# Side-chain requirements of a minibinder against an Immunity protein 63 domain

The target is an Immunity protein 63 domain-containing protein from Bacillota, and the binder is a helical miniprotein of 66 residues.

Target sequence: MNRHIIYKEIESIAKNHNIRFDEQYLRCGRGLDCGELCVDYSVLEGYILFSYDRASRTYYYSSKDKEEFLYIVFERLCIHNGFEYELKNRKSLNIFSYELNDDTRKVAFEYSLKQLREISVGWMERTFSEYERLLNIRRTNKNVYFDKQEMIFKSK

Starting binder: NEEERLEEDQWYVRDYLRHLMRKLDEVENSGDDDEESRQLMAQLIRLIEEYAAELEALEAKLAAAQ

In silico complex, binder last:
Amino acid sequence: MNRHIIYKEIESIAKNHNIRFDEQYLRCGRGLDCGELCVDYSVLEGYILFSYDRASRTYYYSSKDKEEFLYIVFERLCIHNGFEYELKNRKSLNIFSYELNDDTRKVAFEYSLKQLREISVGWMERTFSEYERLLNIRRTNKNVYFDKQEMIFKSK
Amino acid sequence: NEEERLEEDQWYVRDYLRHLMRKLDEVENSGDDDEESRQLMAQLIRLIEEYAAELEALEAKLAAAQ
């Protein structure tokens, strides 16, 4: 098994579910060390996802469990697509009625969860609580929760 | 564990900062000079400052946890 086999599988899954596959962000093997995620494989560590920023390794994950690795990869890819979506659609301070006290990543997290659900309902369900936690950490308003029927985050 | 949680938090902040900085660079290089573009740049700068401060705070927490 080498990194190209798992990388092509990732690309295929993305294509089959209409998930944007950004090769500038998710690379096969070590890239430009600009914070992009890189896929590798070794017999000792299994499937590897990592990033460097210059000489510093800023992320490292490995698993011999392919399903677990694919979940982590697609969670990362989907949130990357979510951040791009949010920034592309950001209009002055009018982006979806957000205030300075709101975490504008809300839109990115919603986009990511919708894409994850297209691949696996279970992947979406294991992820939304982490996004609830992240949205509550940054804001003084601690009442953010995810509505799975509407697929949006709400405040109480 | 706490260290793993903090590393996850750090990853999300760092990745969003990367996107914010690339978007700011894109808007600055576009040459657009309308009010919407100026407001977008101001918002991006504010967000970058906020998330850079959060990243610095997370790095301090990680150092203390080690």
């Amino acid at each position: 098994m080498n990194r190209h086999i798992i990388y092509k599988e990732i690309e295929s899954i993305a294509k089959n579910h209409n998930i944007r596959f950004d090769e500038q962000y998710l690379r096969c093997g070590r890239g430009l060390d600009c914070g992009e995620l890189c896929v590798d494989y070794s017999v000792l560590e299994g499937y590897i996802l990592f990033s460097y920023d210059r000489a510093s390794r800023t992320y490292y994950y490995s698993s011999k469990d392919k399903e677990e690795f694919l979940y982590i990869v697609f969670e990362r890819l989907c949130i990357h697509n979510g951040f791009e979506y949010e920034l592309k659609n950001r209009k002055s301070l009018n982006i979806f009625s957000y205030e300075l006290n709101d975490d504008t990543r809300k839109v990115a997290f919603e986009y990511s969860l919708k894409q994850l659900r297209e691949i696996s309902v279970g992947w979406m369900e294991r992820t939304f609580s982490e996004y609830e936690r992240l949205l509550n950490i940054r804001r003084t308003n601690k009442n953010v929760y995810f509505d799975k029927q509407e697929m949006i985050f709400k405040s109480k | 564990n706490e260290e793993e949680r903090l590393e996850e938090d750090q990853w999300y902040v760092r990745d969003y900062l990367r996107h914010l900085m690339r978007k700011l660079d894109e808007v600055e290089n576009s040459g657009d000079d309308d009010e919407e573009s100026r407001q977008l740049m101001a918002q991006l700068i504010r967000l970058i400052e906020e998330y850079a401060a959060e990243l610095e705070a997370l790095e301090a927490k990680l150092a203390a946890a080690q």

The site is largely helical. Binder helix 1 places W11 against target L37, Y59, R76 and I79, Y12 against target E75, Y131 and L134, and Y16 against target F83 and R105, then continues past target L87. Helix 2 reaches target R138 through E50 and Y51.

All structures and effects on binding described here come from calculation, not experiment. Each mutant is built on and compared with the reference, the best design so far. Target residues are always labelled as such; all others belong to the binder.

## 1. Y12F/Y16L

Y12F/Y16L is predicted to weaken binding greatly. Both positions lose a hydroxyl: Y12 hydrogen-bonds to target E75 in the reference, and Y16 to target E86, R90 and T104. The mutant cannot be placed reliably, suggesting that one or both tyrosines help anchor the helix.

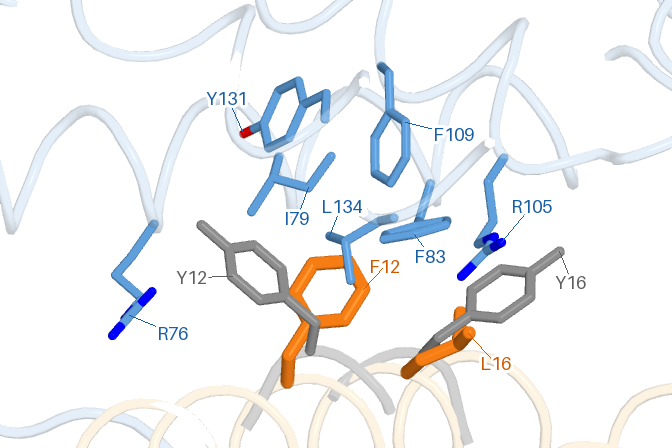
Y12F/Y16L, with old side chains in gray, new ones in orange, and target residues including I79, F83 and Y131 in blue. The close-ups each come from a single predicted structure, whose polar contacts are dashed; the discussion ignores those that don't recur across predictions.

## 2. Y12D/R14H/E50M

With Y12D/R14H/E50M, predicted affinity decreases sharply. No dependable binding mode emerges. Aspartate would replace a packed ring with negative charge near target E75, methionine cannot keep the E50 salt bridge to target R138, and histidine may not reach target T58 as R14 does.

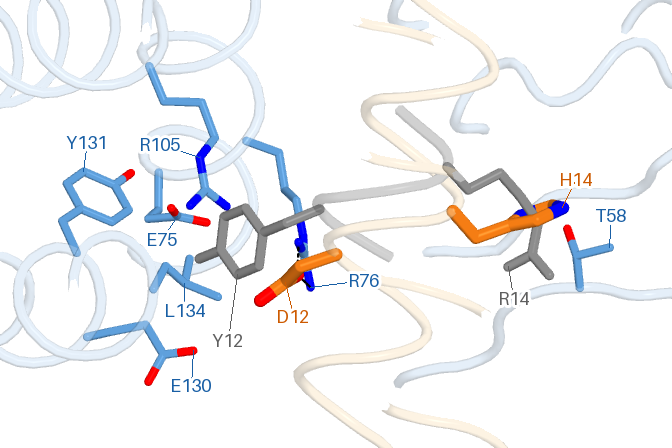
Y12D/R14H with target T58, E75, Y131 and L134.

## 3. R14E/R22L

R14E/R22L is predicted to be very harmful. Position 14 loses its packing against target T58, while position 22 has no persistent contact before or after. So small a change in contacts hardly explains the result; the more negative charge of the helix may contribute.

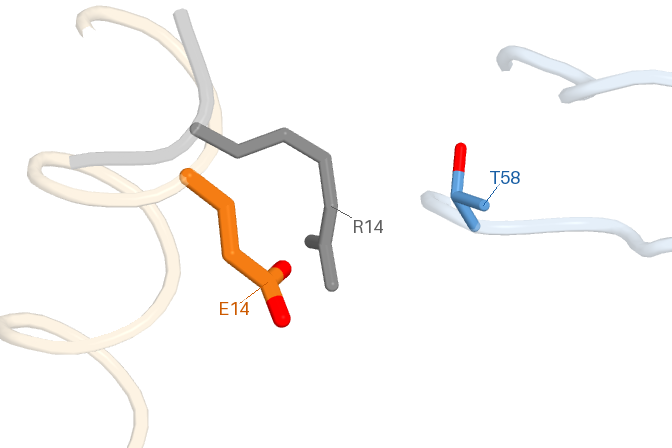
R14E beside target T58.

## 4. R18L/Q43M/L44F

Predicted affinity decreases steeply for R18L/Q43M/L44F. In the reference, R18 lies against the target loop at G35, while Q43 and L44 only graze target R90 and L87, respectively. The more hydrophobic mutant has no well-defined placement, so the cause remains unresolved.

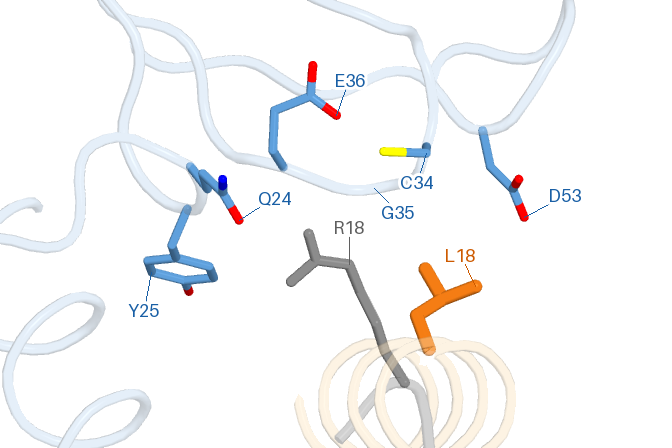
R18L near target C34, G35, E36 and D53.

## 5. R14Q/Q39Y/E54D

R14Q/Q39Y/E54D is predicted to weaken binding substantially. Y39 gains packing against target K91, and D54 forms a salt bridge with target R138. However, positions 14 and 18 release target T58 and G35, and Y16 loses its hydrogen bond to target R90. The losses on helix 1 appear to outweigh the gains on helix 2.

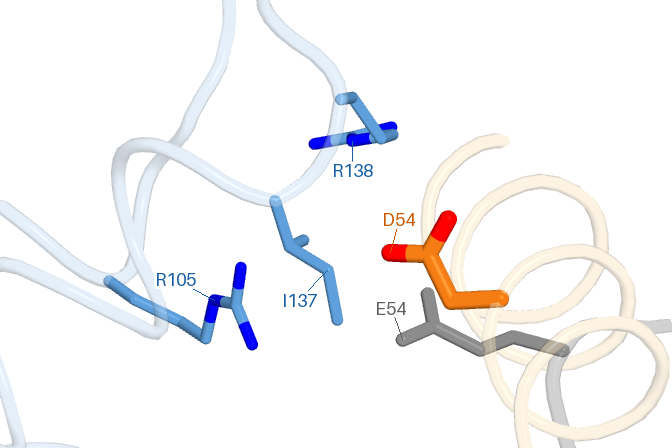
E54D with target R105, I137 and R138.

## 6. R14L/Y51E

R14L/Y51E is predicted to be highly harmful. E51 pairs with target R138, but replaces a tyrosine that hydrogen-bonds to target D103, R105 and R138 and rests against both arginines. One salt bridge is probably a poor exchange for that network, although L14 also loses contact with target T58.

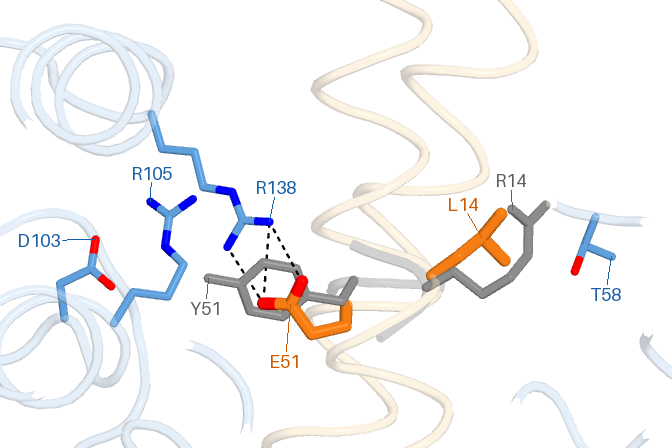
R14L/Y51E with target T58, D103, R105 and R138.

## 7. L20A/K23Y/K61R

L20A/K23Y/K61R is predicted to strengthen binding. A20 still touches target L87, Y23 spans target L87 and K88, and E26 gains a salt bridge to target K88; position 61 stays outside the interface. Replacing lysine with a neutral ring plausibly suits this basic patch, while alanine may allow a closer approach. This mutant becomes the reference.

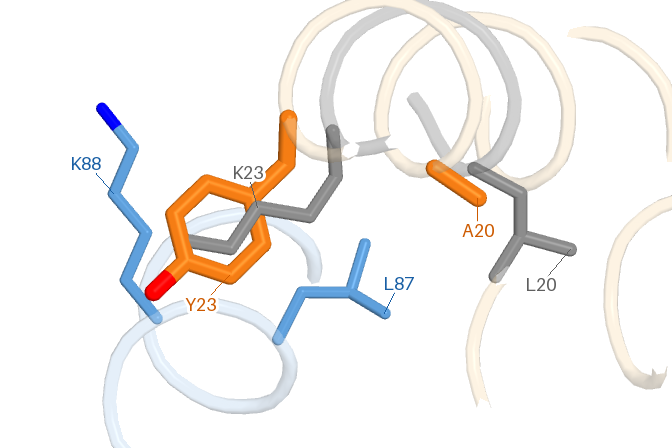
L20A/K23Y beside target L87 and K88.

## 8. R5W/Y12V/E26Q

For R5W/Y12V/E26Q, predicted affinity decreases markedly. Y12 in the reference hydrogen-bonds to target E75 and R76 and nestles against target I79, Y131 and L134, a role for which valine seems too short and nonpolar. Q26 also lacks the charge that pairs with target K88. Without a reliable complex, the effect of W5 is unknown.

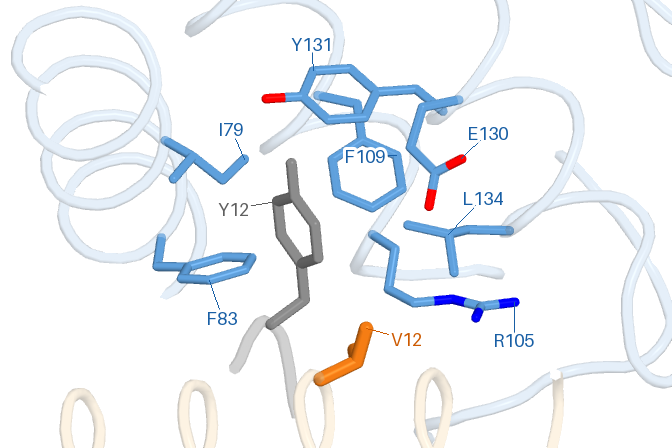
Y12V among target I79, F109, Y131 and L134.

## 9. E8W/Y16I

E8W/Y16I is predicted to weaken binding severely. W8 exchanges a salt bridge with target R76 for packing against target L134. I16 keeps target F83 but loses target L87, R105 and the hydrogen bond to target E86. The binder shifts, suggesting that the original contacts help set its position.

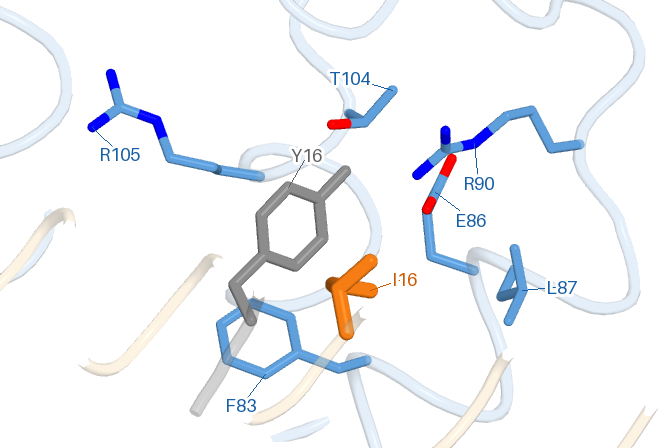
Y16I with target F83, E86, L87 and R105.

## 10. W11M/E54Y

W11M/E54Y brings a large decrease in predicted affinity. The binder finds no convincing orientation. E54 only brushes target R138 in the reference, so the likelier cause is the exchange of a broad indole, spanning target L37, Y59, R76 and I79, for a narrow, flexible chain.

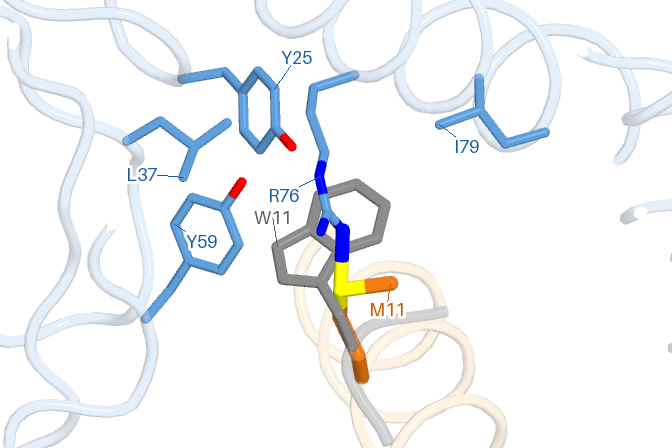
W11M among target L37, Y59, R76 and I79.

## 11. Y12R/R22K/E54Q

With Y12R/R22K/E54Q, predicted affinity decreases. R12 forms a salt bridge with target E75, but sits near the positive target R76 and loses the tyrosine's packing. K22 skims target E84, and Q54 rests against target R138. The new bridge may explain why the penalty is milder than for earlier mutants at position 12.

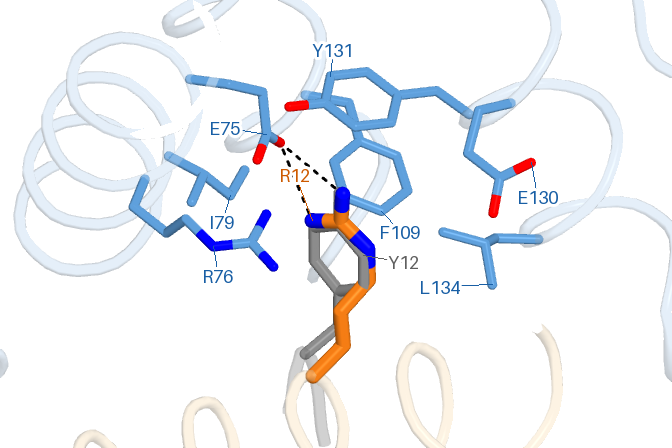
Y12R with target E75, R76, Y131 and L134.

## 12. E8Y/W11Y

E8Y/W11Y is predicted to be strongly harmful. Y11 retains target L37 and R76 and adds a hydrogen bond to target Y25, but no longer reaches target Y59 or I79. Y8 meets target E130 instead of pairing with target R76. The smaller ring, the missing salt bridge or both could be responsible.

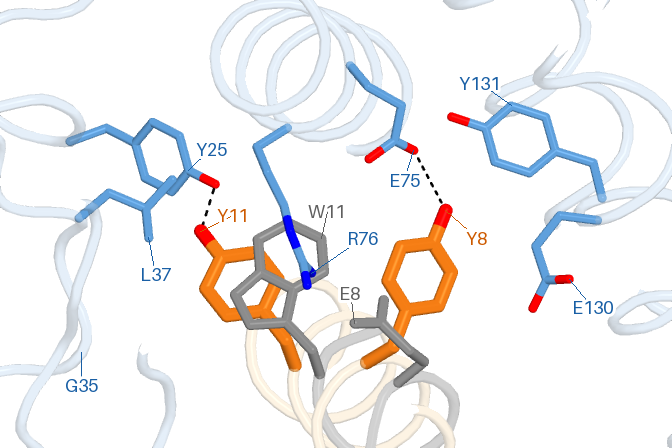
E8Y/W11Y with target Y25, L37, R76 and E130.

## 13. L40P/L47S

L40P/L47S is predicted to weaken binding considerably. Position 40 moves from target F96 to target K91, and S47 gains a hydrogen bond to target R90 as Q43 loses one. Proline interrupts helical hydrogen bonding and serine removes hydrophobic bulk, so helix 2 may be less well supported.

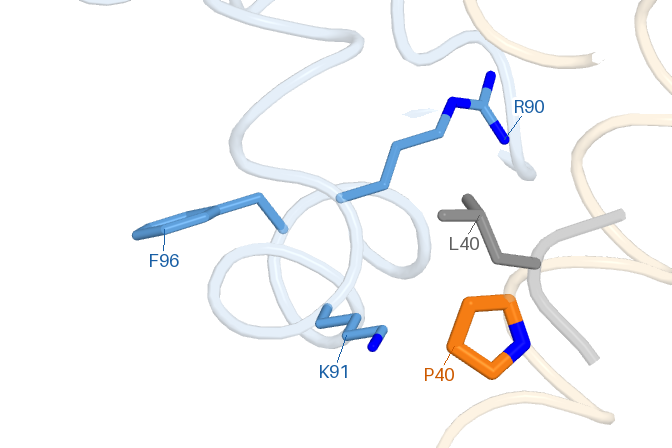
L40P near target R90, K91 and F96.

## 14. Y16R/E26K

Predicted affinity decreases greatly with Y16R/E26K. No trustworthy complex results, but repulsion is plausible at both sites. R16 would bring positive charge toward target R105, where the tyrosine ring lies, and K26 reverses the charge that pairs with target K88.

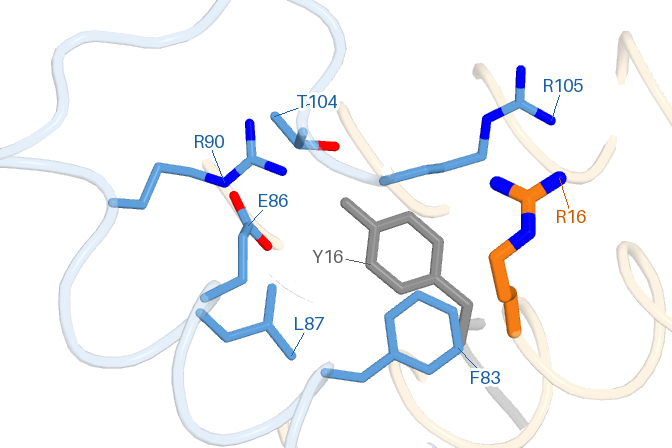
Y16R with target F83, E86, R90 and R105.

## 15. R5F/H19S

With R5F/H19S, predicted affinity increases. F5 keeps the packing against target R133 without arginine's like charge, a plausible source of the gain. S19 gives up histidine's hydrogen bonds to target H80 and only lightly touches target H80, F83, E84 and L87; whether it helps or is merely tolerated is unclear. Both edits are carried into the new reference.

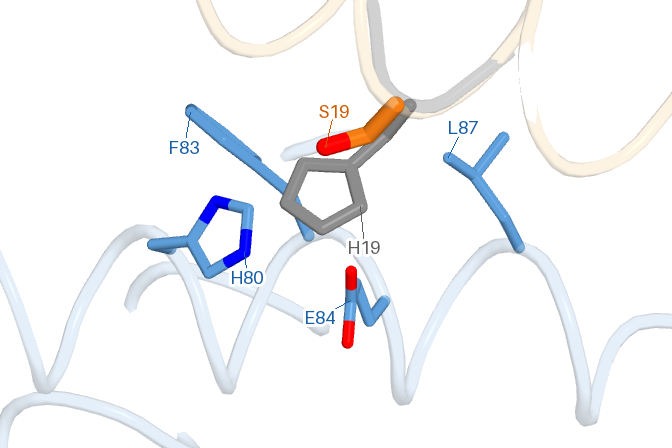
H19S with target H80, F83, E84 and L87.

## 16. D15L/M41I

D15L/M41I is predicted to be very harmful. D15 hydrogen-bonds to target Y25 and H80, whereas leucine offers only nonpolar contact with target Y25, I79, H80 and F83. Y12 also loses its hydrogen bond to target R76. Position 41 makes no lasting target contact, which points toward the lost polar interactions.

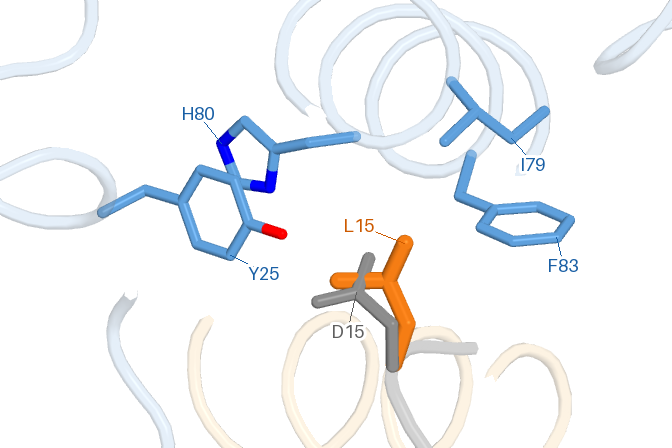
D15L among target Y25, I79, H80 and F83.

## 17. Q10M/Q39E/Q43D

Q10M/Q39E/Q43D is predicted to be harmless, leaving affinity about unchanged. E39 and D43 form salt bridges with target K91 and R90, respectively, while M10 stays clear of the target. The cost of desolvating charges, or the loss of Q43's packing against target F96, may cancel any gain. The reference is retained.

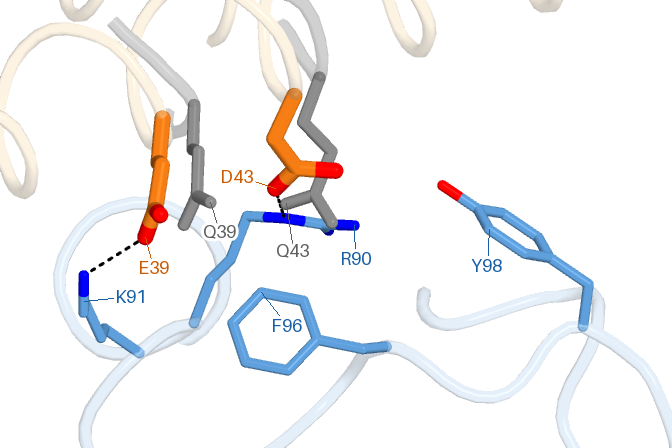
Q39E/Q43D near target R90, K91 and F96.

## 18. D15L/Q43D

D15L/Q43D is predicted to weaken binding sharply. L15 again trades hydrogen bonds for packing, and D43 here leaves target R90 and F96, only grazing target L93. Because Q43D is tolerated in mutant 17, albeit with different partners, D15L is the likelier cause.

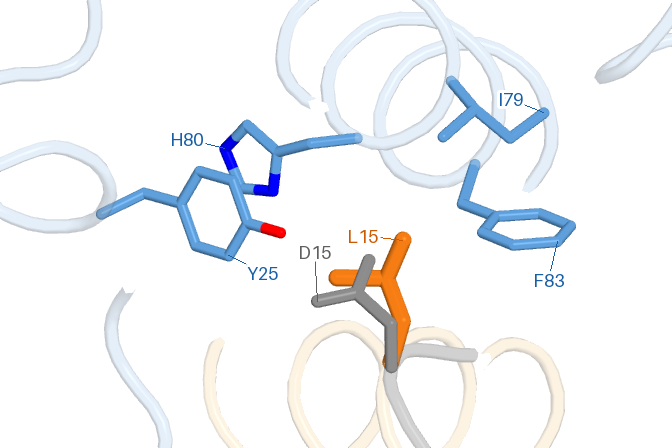
D15L beside target Y25, I79, H80 and F83.

## 19. D15L/A52E/E54D

For D15L/A52E/E54D, predicted affinity decreases substantially. L15 touches only target H80 and F83, E52 has no stable contact, and D54 loses the salt bridge to target R138. The binder shifts, separating E8 from target R76 and D9 from target R133. Although never tested alone, D15L accompanies a large predicted loss in all three combinations.

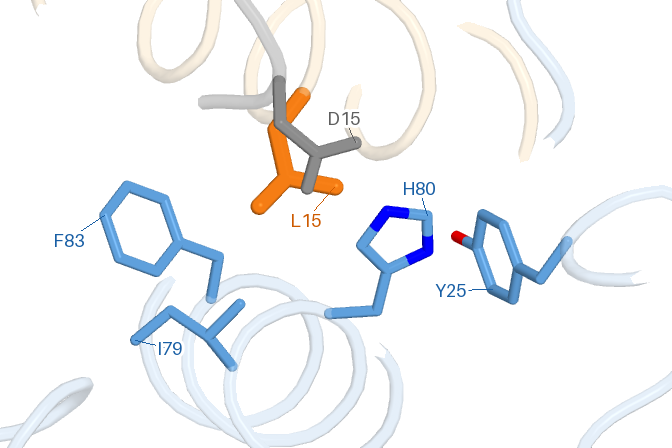
D15L with target Y25, I79, H80 and F83.

## The best design

Mutant 15 is the overall best. It carries R5F/H19S/L20A/K23Y/K61R and is predicted to bind far more strongly than the starting design.

Final binder: NEEEFLEEDQWYVRDYLRSAMRYLDEVENSGDDDEESRQLMAQLIRLIEEYAAELEALEARLAAAQ

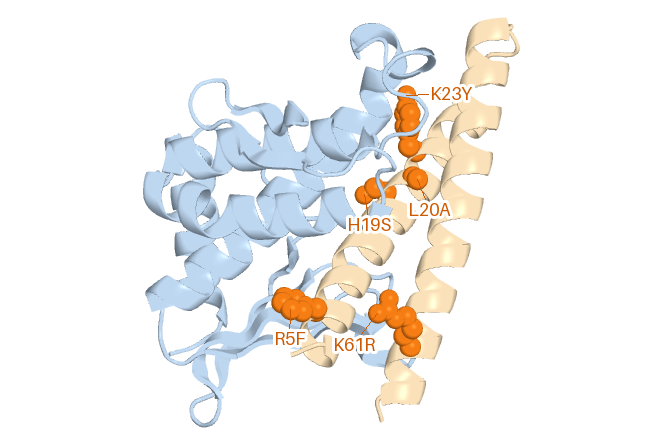
The final complex, with the target in pale blue, the binder in pale orange and side chains that differ from the start as orange spheres.

## What this target wants from a binder

The predictions favor an aromatic core on helix 1, held in place by polar contacts, though the role of each position is inferred from combined edits. Tryptophan at 11 covers target L37, Y59 and I79. Tyrosines at 12 and 16 combine packing with hydrogen bonds to target E75 and E86, respectively, and aspartate at 15 engages target Y25 and H80. E8, R14 and R18 flank this core, while E50, Y51 and E54 on helix 2 gather around target R138.

At the ends of the interface, the predictions favor neutral aromatics over positive side chains: phenylalanine at 5 against target R133, and tyrosine at 23 against target L87 and K88, accompanied by small residues at 19 and 20. They disfavor shrinking or charging the core aromatics, leucine at 15, replacing R14 and placing proline in helix 2. Extra salt bridges to target R90 and K91 bring no clear predicted benefit.